A nanobody against a Planctomycetaceae DUF721 domain-containing protein

The nanobody covered a mostly helical surface of its target, a DUF721 domain-containing protein from Planctomycetaceae, where nonpolar side chains lay among charged and polar ones. All structures and binding outcomes described here were computed, and none was measured. Numbering runs sequentially along each chain, without an antibody scheme.

Target sequence: MAAQNGPVHVSAALSELIQRRGYARTLGQAQLRTVWEEVAGADVAKQTRVTGINRGALQVEVSNSALLSELVSFGRPGLLRALREQQPELNIKDLKFRLNGGIGK

Starting nanobody: QVQLVESGGGLVQPGGSLRLSCAASGFTFSDYSFSWVRQAPGEGFEWVSSINEGGKIVDGDSAKGRFTTSRDDAKNTLYLQMSNLQPEDTGVYYCATSKGGLVVVFPSSWGQGTQVTVSS

Folding the sequences together gives this model.
């Protein structure tokens, strides 16, 4: 499948190849960041960092406790559903959030 | 100034229907995503549905099959058409908004709410 310019979603086969070659962490994180920003919006994305997928759970660090509280208690169901609908090939089954104040710096 | 005003709530019997409206002012409506949320007596907030600036809708479990979210950008109004209402749908319904995203996570504004009561 041909690659396109701009923000694109890669196929499952390309994602697997990228992961195997050591590109995967950098390019995979860029892909995950793009998907996250599309779903959560730019303002939330600026205060978060997607670190990867672990056992089907998208790992998201959050820069402050107020946003963390909103994500955990209010935002998770809608965000998870939207992620699964937008990118089913990533097989995301859960969202894990943790605080990391260092991102805001 | 950003304002969101919900209306259209009321008392209905089980199985009934209501259409809620959220009138917005003070910002460019078409650039924003919206969510409906509700709060039952003594409960926390529950996300009901979201619609982004492009019209893509994500529904929560409580809304699937019964509620339809829509937006009219010409009238700066968000709608929630509710059907087959049941007593567990009772609560105060709020609209919330933020710029961007498919789902409103950390609303920049929301209104005072409109009461929906489903009771025989």

At the start, the binder's CDR3 residues Leu102 and Val103 made backbone hydrogen bonds to the target's Glu38–Val39 stretch. Binder Val105 lay against target Leu71 and Leu79, and binder Phe106 against Leu67 and Glu70. The framework's Val37 and Phe45 met target Phe74, while CDR2 reached target Arg81 and Gln86.

Round 1. G54K, F106I and S108D were together predicted to enhance affinity, and the variant became the running best. Binder Ile106 kept the phenylalanine's contact with target Leu67 but left Glu70, perhaps a poor partner for a nonpolar ring. Binder Val105 gained target Val44, while Leu102 lost Gln86. Positions 54 and 108 had no lasting contacts before or after, and no edit could be credited alone.

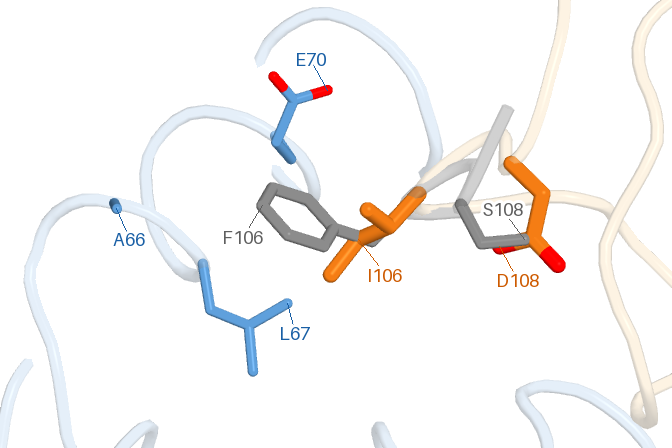
F106I and S108D near target Ala66, Leu67 and Glu70, with old side chains gray, new ones orange and target residues blue. Each close-up shows one of several predicted models, with close polar atoms joined by dashes; some don't hold up in repeat predictions, and the text doesn't count them.

Round 2. Introducing G101R and V103I brought a large decline in predicted binding, with no reliable placement on the target. Binder Gly101 had skimmed target Glu37 through Gly41, where arginine may not have fitted. Binder Val103 had bonded to Val39's backbone and rested against Gly78 and Leu79, so even an added methyl group might have crowded it.

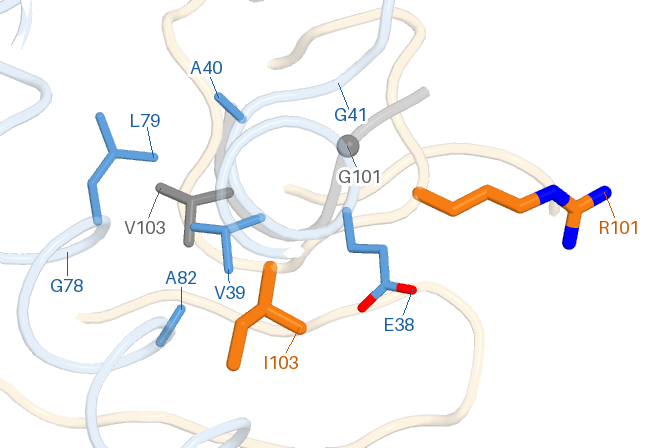
V103I and G101R beside target Glu38 through Gly41, Gly78 and Leu79.

Round 3. The K56R, I106Y variant was predicted to bind worse and was dropped. Binder Arg56 made fuller contact with target Gln86 than lysine had, but Tyr106 exchanged target Leu67 for Glu70. Giving up a nonpolar partner plausibly cost more than the arginine added.

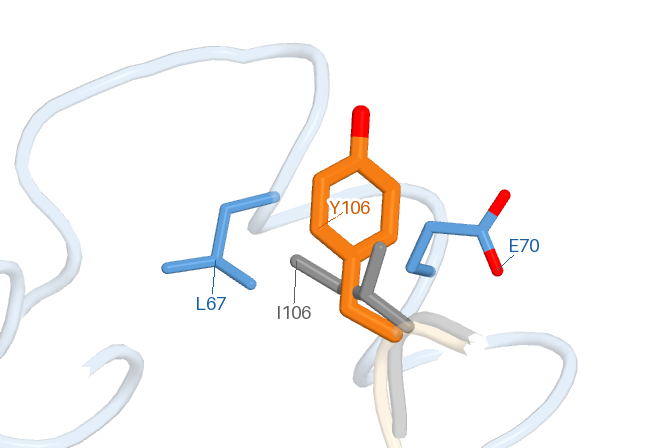
I106Y with target Leu67 and Glu70.

Round 4. Under G100L, V104H and I106V, predicted affinity fell sharply, and the complex could not be modelled with confidence. Binder Gly100 had only grazed target Gly41, and Val104 had grazed Phe74. Larger residues there may have disturbed the loop, while valine at 106 would have had less reach toward target Leu67.

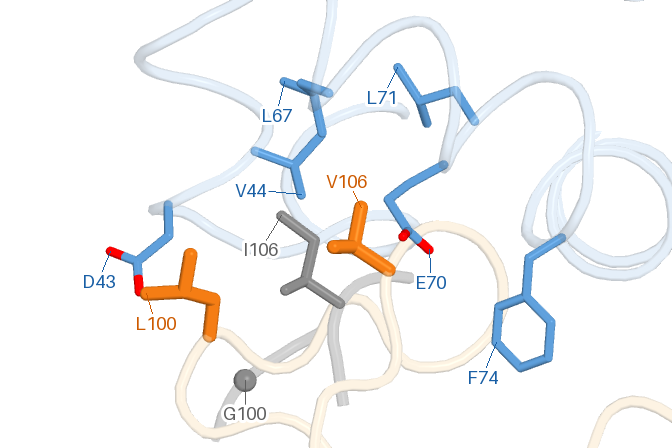
G100L and I106V laid onto the earlier design's pose, near target Asp43, Val44, Leu67 and Phe74.

Round 5. E53D with V105G was computed to enhance affinity and was carried forward. Glycine gave up the valine's close contacts with target Val44, Leu71 and Leu79, and binder Val103 lost its backbone bond to Val39. In exchange, binder Ile106 gained target Glu70 and Leu71, and Leu102 regained Gln86. A more flexible loop may have settled differently, although Asp53, with no steady target contact, could also have contributed.

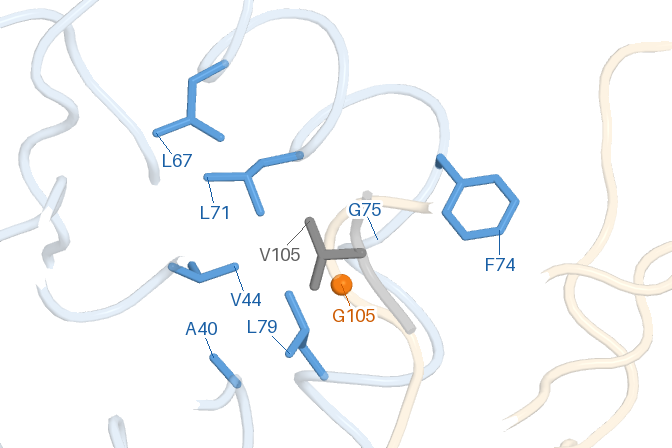
V105G among target Val44, Leu71, Phe74 and Leu79.

Round 6. Introducing A96S, G100D, V103A and P107I caused a steep drop in predicted binding and left no dependable pose. Binder Ala96 and Pro107 had both lain against target Phe74, and Val103 against Gly78 and Leu79. The edits probably weakened this nonpolar cover, and Asp100 may have been unwelcome near target Asp43.

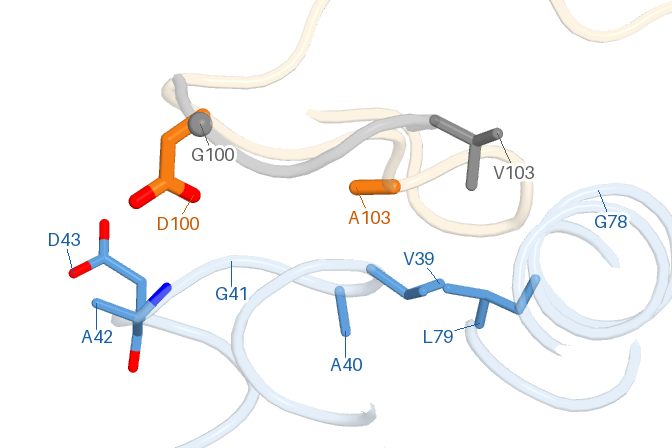
V103A and G100D laid onto the earlier design's pose, near target Gly41, Asp43, Gly78 and Leu79.

Round 7. The I57T, D59G variant was predicted to bind far worse, with no convincing arrangement on the target. Binder Ile57 had only brushed target Glu85, while Asp59 had made a backbone hydrogen bond to Arg81. Glycine might have loosened that stretch of CDR2, but these few contacts did not readily explain so large a loss.

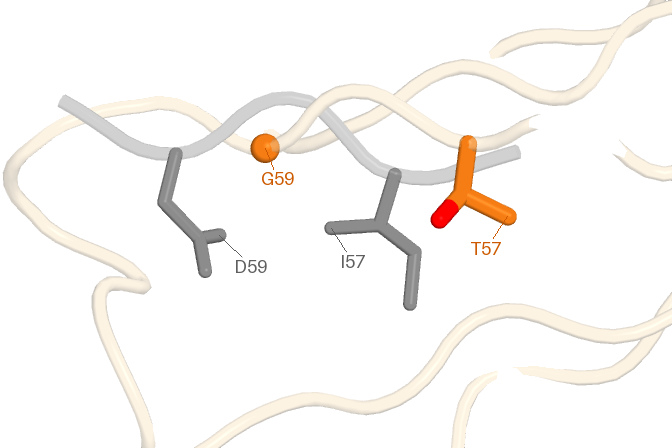
D59G and I57T, with no target residue close enough to be drawn.

Round 8. Under V103Y, G105P and I106F, expected affinity went down heavily, and the binder's position became uncertain. Binder Val103 had sat against target Gly78 and Leu79, and Ile106 against Val44, Leu67, Glu70 and Leu71. Aromatic rings may have been hard to accommodate while proline was restricting the backbone between them.

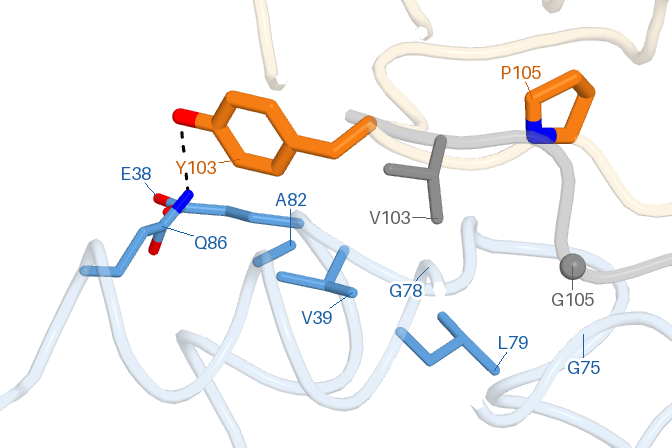
V103Y and G105P near target Val39, Gly75, Gly78 and Leu79.

Round 9. A96M with G105V was predicted to be roughly neutral, so the running best stood. Binder Met96 touched target Phe74 as alanine had, and Phe45 gained that contact. Val105 recovered target Val44, Leu71 and Leu79, and Val103's backbone bond to Val39 returned. These gains may have been offset as binder Leu102 lost Gln86, Val104 lost Phe74 and Ile106 lost Glu70.

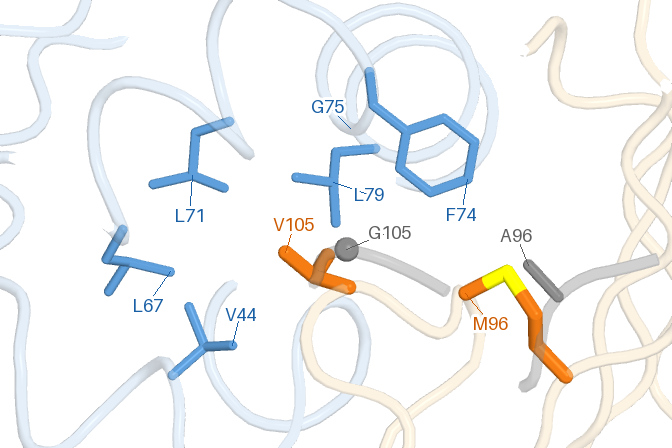
G105V and A96M with target Val44, Leu71, Phe74 and Leu79.

Round 10. Introducing L102G and I106V produced a large decline in modelled binding and no trustworthy complex. Binder Leu102 had bonded to the backbone of target Glu38 and Val39, with its side chain against Val39, Ala82 and Gln86. Glycine removed that side chain and may have unsettled the bonds, while valine shortened the residue facing target Val44, Leu67 and Leu71.

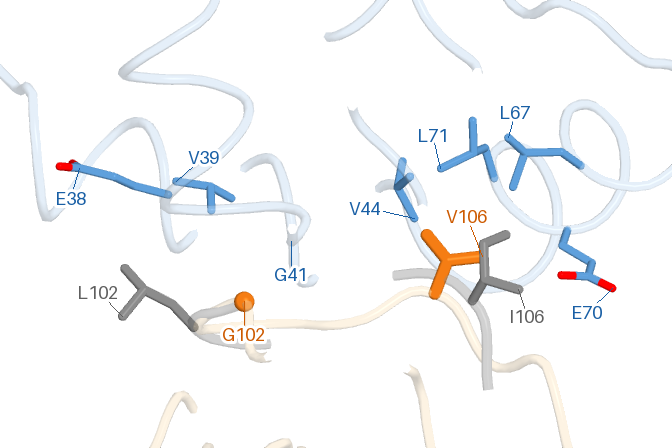
I106V and L102G near target Glu38, Val39, Val44, Leu67 and Leu71.

Round 11. The L102F, G105L variant was dropped, with far worse predicted binding and no well-defined pose. Both edits added nonpolar bulk, at binder 102 beside target Val39 and Ala82, and at 105 where glycine had skimmed Leu71 and Leu79. Either shape may have fitted poorly, and the round did not separate them.

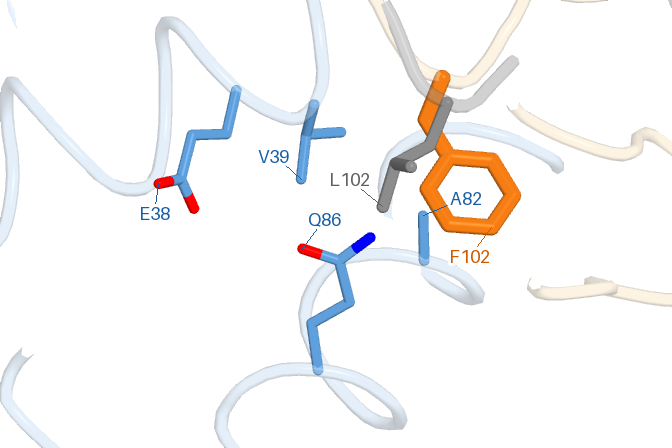
L102F beside target Glu38, Val39, Ala82 and Gln86.

Round 12. Under K56E, D59W, I106K and P107W, computed affinity went far down, and the binder could not be placed reliably. Lys106 put a charge where isoleucine had met target Val44, Leu67 and Leu71, a likely penalty. Bulky tryptophans replaced the binder's contacts with target Arg81 and Phe74, and Glu56 reversed a charge near Gln86.

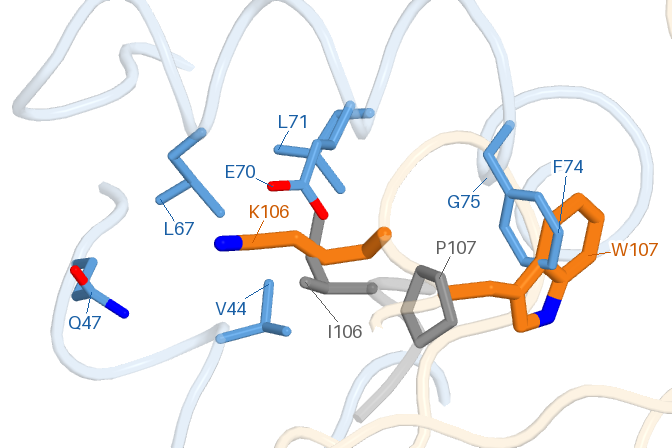
I106K and P107W laid onto the earlier design's pose, near target Val44, Leu67, Leu71 and Phe74.

Round 13. V58L, L102W, V103F and P107G were together predicted to reduce affinity. Binder Leu58 added target Glu85, and Phe103 reached Val44, Leu67, Leu71 and Gly75. However, Trp102 lost the backbone bond to Glu38 and the contact with Gln86, and Gly107 left Phe74. Binder Ile106 gained a backbone hydrogen bond to Glu70 but lost Leu67 and Leu71, suggesting that the new ring had displaced it.

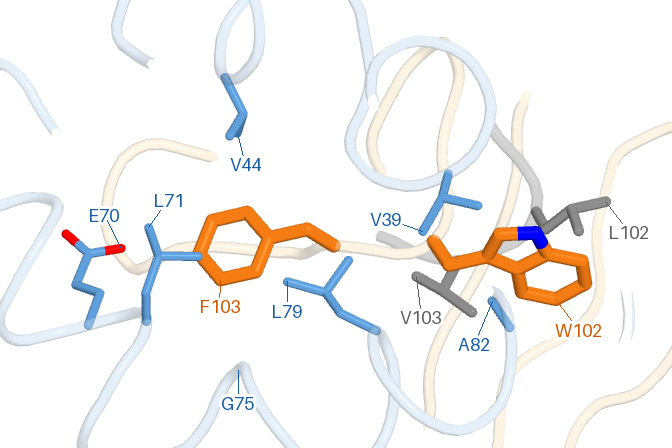
V103F and L102W, with the old binder laid onto the new pose, near target Val39, Val44, Leu71 and Leu79.

Round 14. Introducing A96I, V103D and P107L lowered predicted binding greatly and left the pose unresolved. Aspartate at binder 103 would have carried a charge against target Gly78 and Leu79, with no obvious partner. The larger residues at 96 and 107 may also have crowded target Phe74.

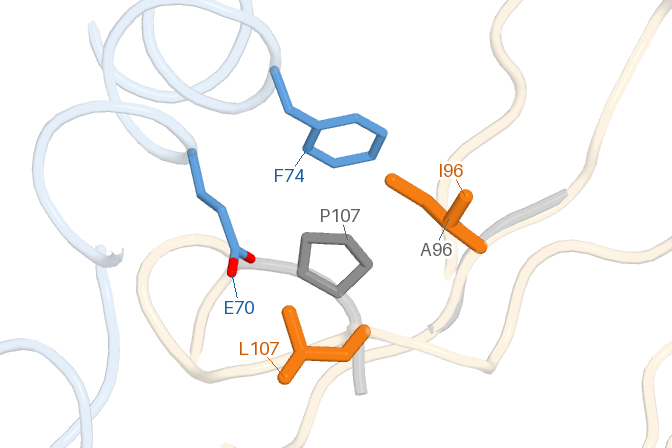
P107L and A96I laid onto the earlier design's pose, near target Glu70 and Phe74.

Round 15. The I57T, D59G, S98A, G105I variant was predicted to bind better and became the running best. Binder Ile105 engaged target Val44, Leu71 and Leu79, Val103 regained its backbone bond to Val39, and Phe45 and Trp47 gained Phe74. Gly59 lost the hydrogen bond to target Arg81, but binder Lys64 no longer lay near that like charge. Leu102 lost Gln86, Val104 lost Phe74, and Thr57 only brushed Glu85. Since I57T and D59G had fared badly in round 7, adding S98A and G105I made the difference. Ile105 was the likelier cause, as Ala98 had no steady target contact.

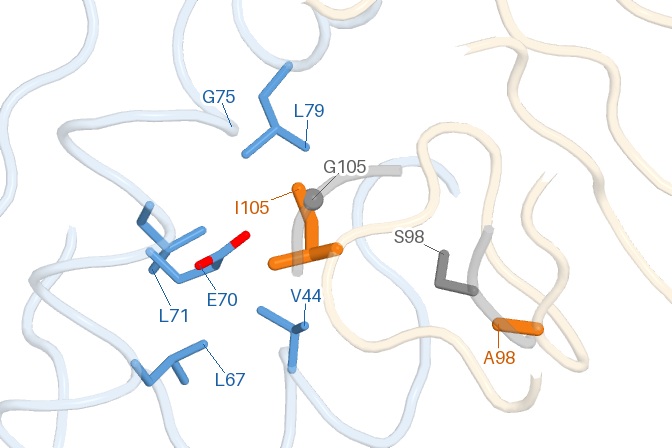
G105I and S98A with target Val44, Leu67, Leu71 and Leu79.

Round 16. Under T57F and L102M, predicted affinity held about steady, and the running best was unchanged. Binder Met102 preserved the backbone bonds to target Glu38 and Val39 and the side-chain contact with Val39, consistent with methionine standing in for leucine. Phe57 still only grazed target Glu85, and binder Val58 lost Arg81.

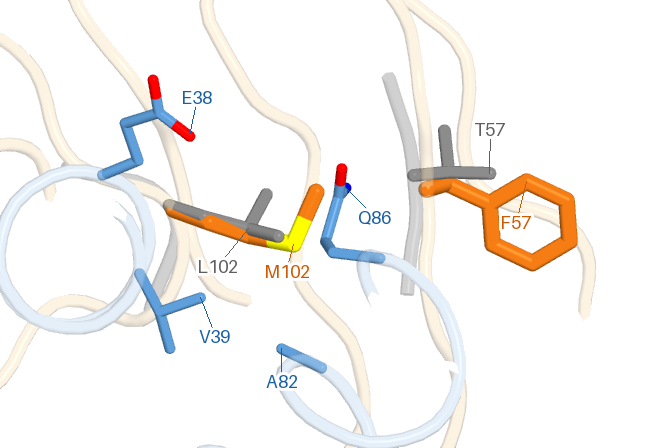
L102M and T57F with target Glu38, Val39, Ala82 and Gln86.

The best design overall came from round 15 and differed from the start by E53D, G54K, I57T, D59G, S98A, V105I, F106I and S108D. It was predicted to bind far better than the starting nanobody, with moderate confidence in the modelled interface.

Final nanobody: QVQLVESGGGLVQPGGSLRLSCAASGFTFSDYSFSWVRQAPGEGFEWVSSINDKGKTVGGDSAKGRFTTSRDDAKNTLYLQMSNLQPEDTGVYYCATAKGGLVVIIPDSWGQGTQVTVSS

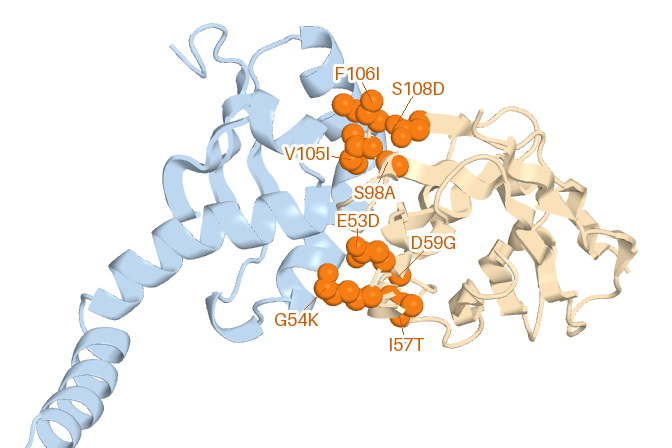
The whole final complex, with the target pale blue, the binder pale orange and side chains that differ from the start as orange spheres.

On this target, the predictions favored a CDR3 that paired with the backbone of target Glu38 and Val39 and set aliphatic side chains against the helices. That meant leucine or methionine at binder 102, valine at 103 against Gly78 and Leu79, and isoleucines at 105 and 106 covering Val44, Leu67, Leu71 and Leu79. Position 105 also accepted glycine or valine. Binder Val37, Phe45 and Trp47 supplied nonpolar cover for target Phe74, Val58 met Arg81 and Ala82, and Lys56 hydrogen-bonded to Gln86. Binder Asp108 ended near target Asp43, a possible remaining repulsion.

The predictions disfavored variants that put charges or aromatic rings at binder 102, 103 or 106, shortened those side chains, or replaced Gly100, Gly101 or Pro107. These edits always came with others, so the preferences describe combinations more firmly than single residues.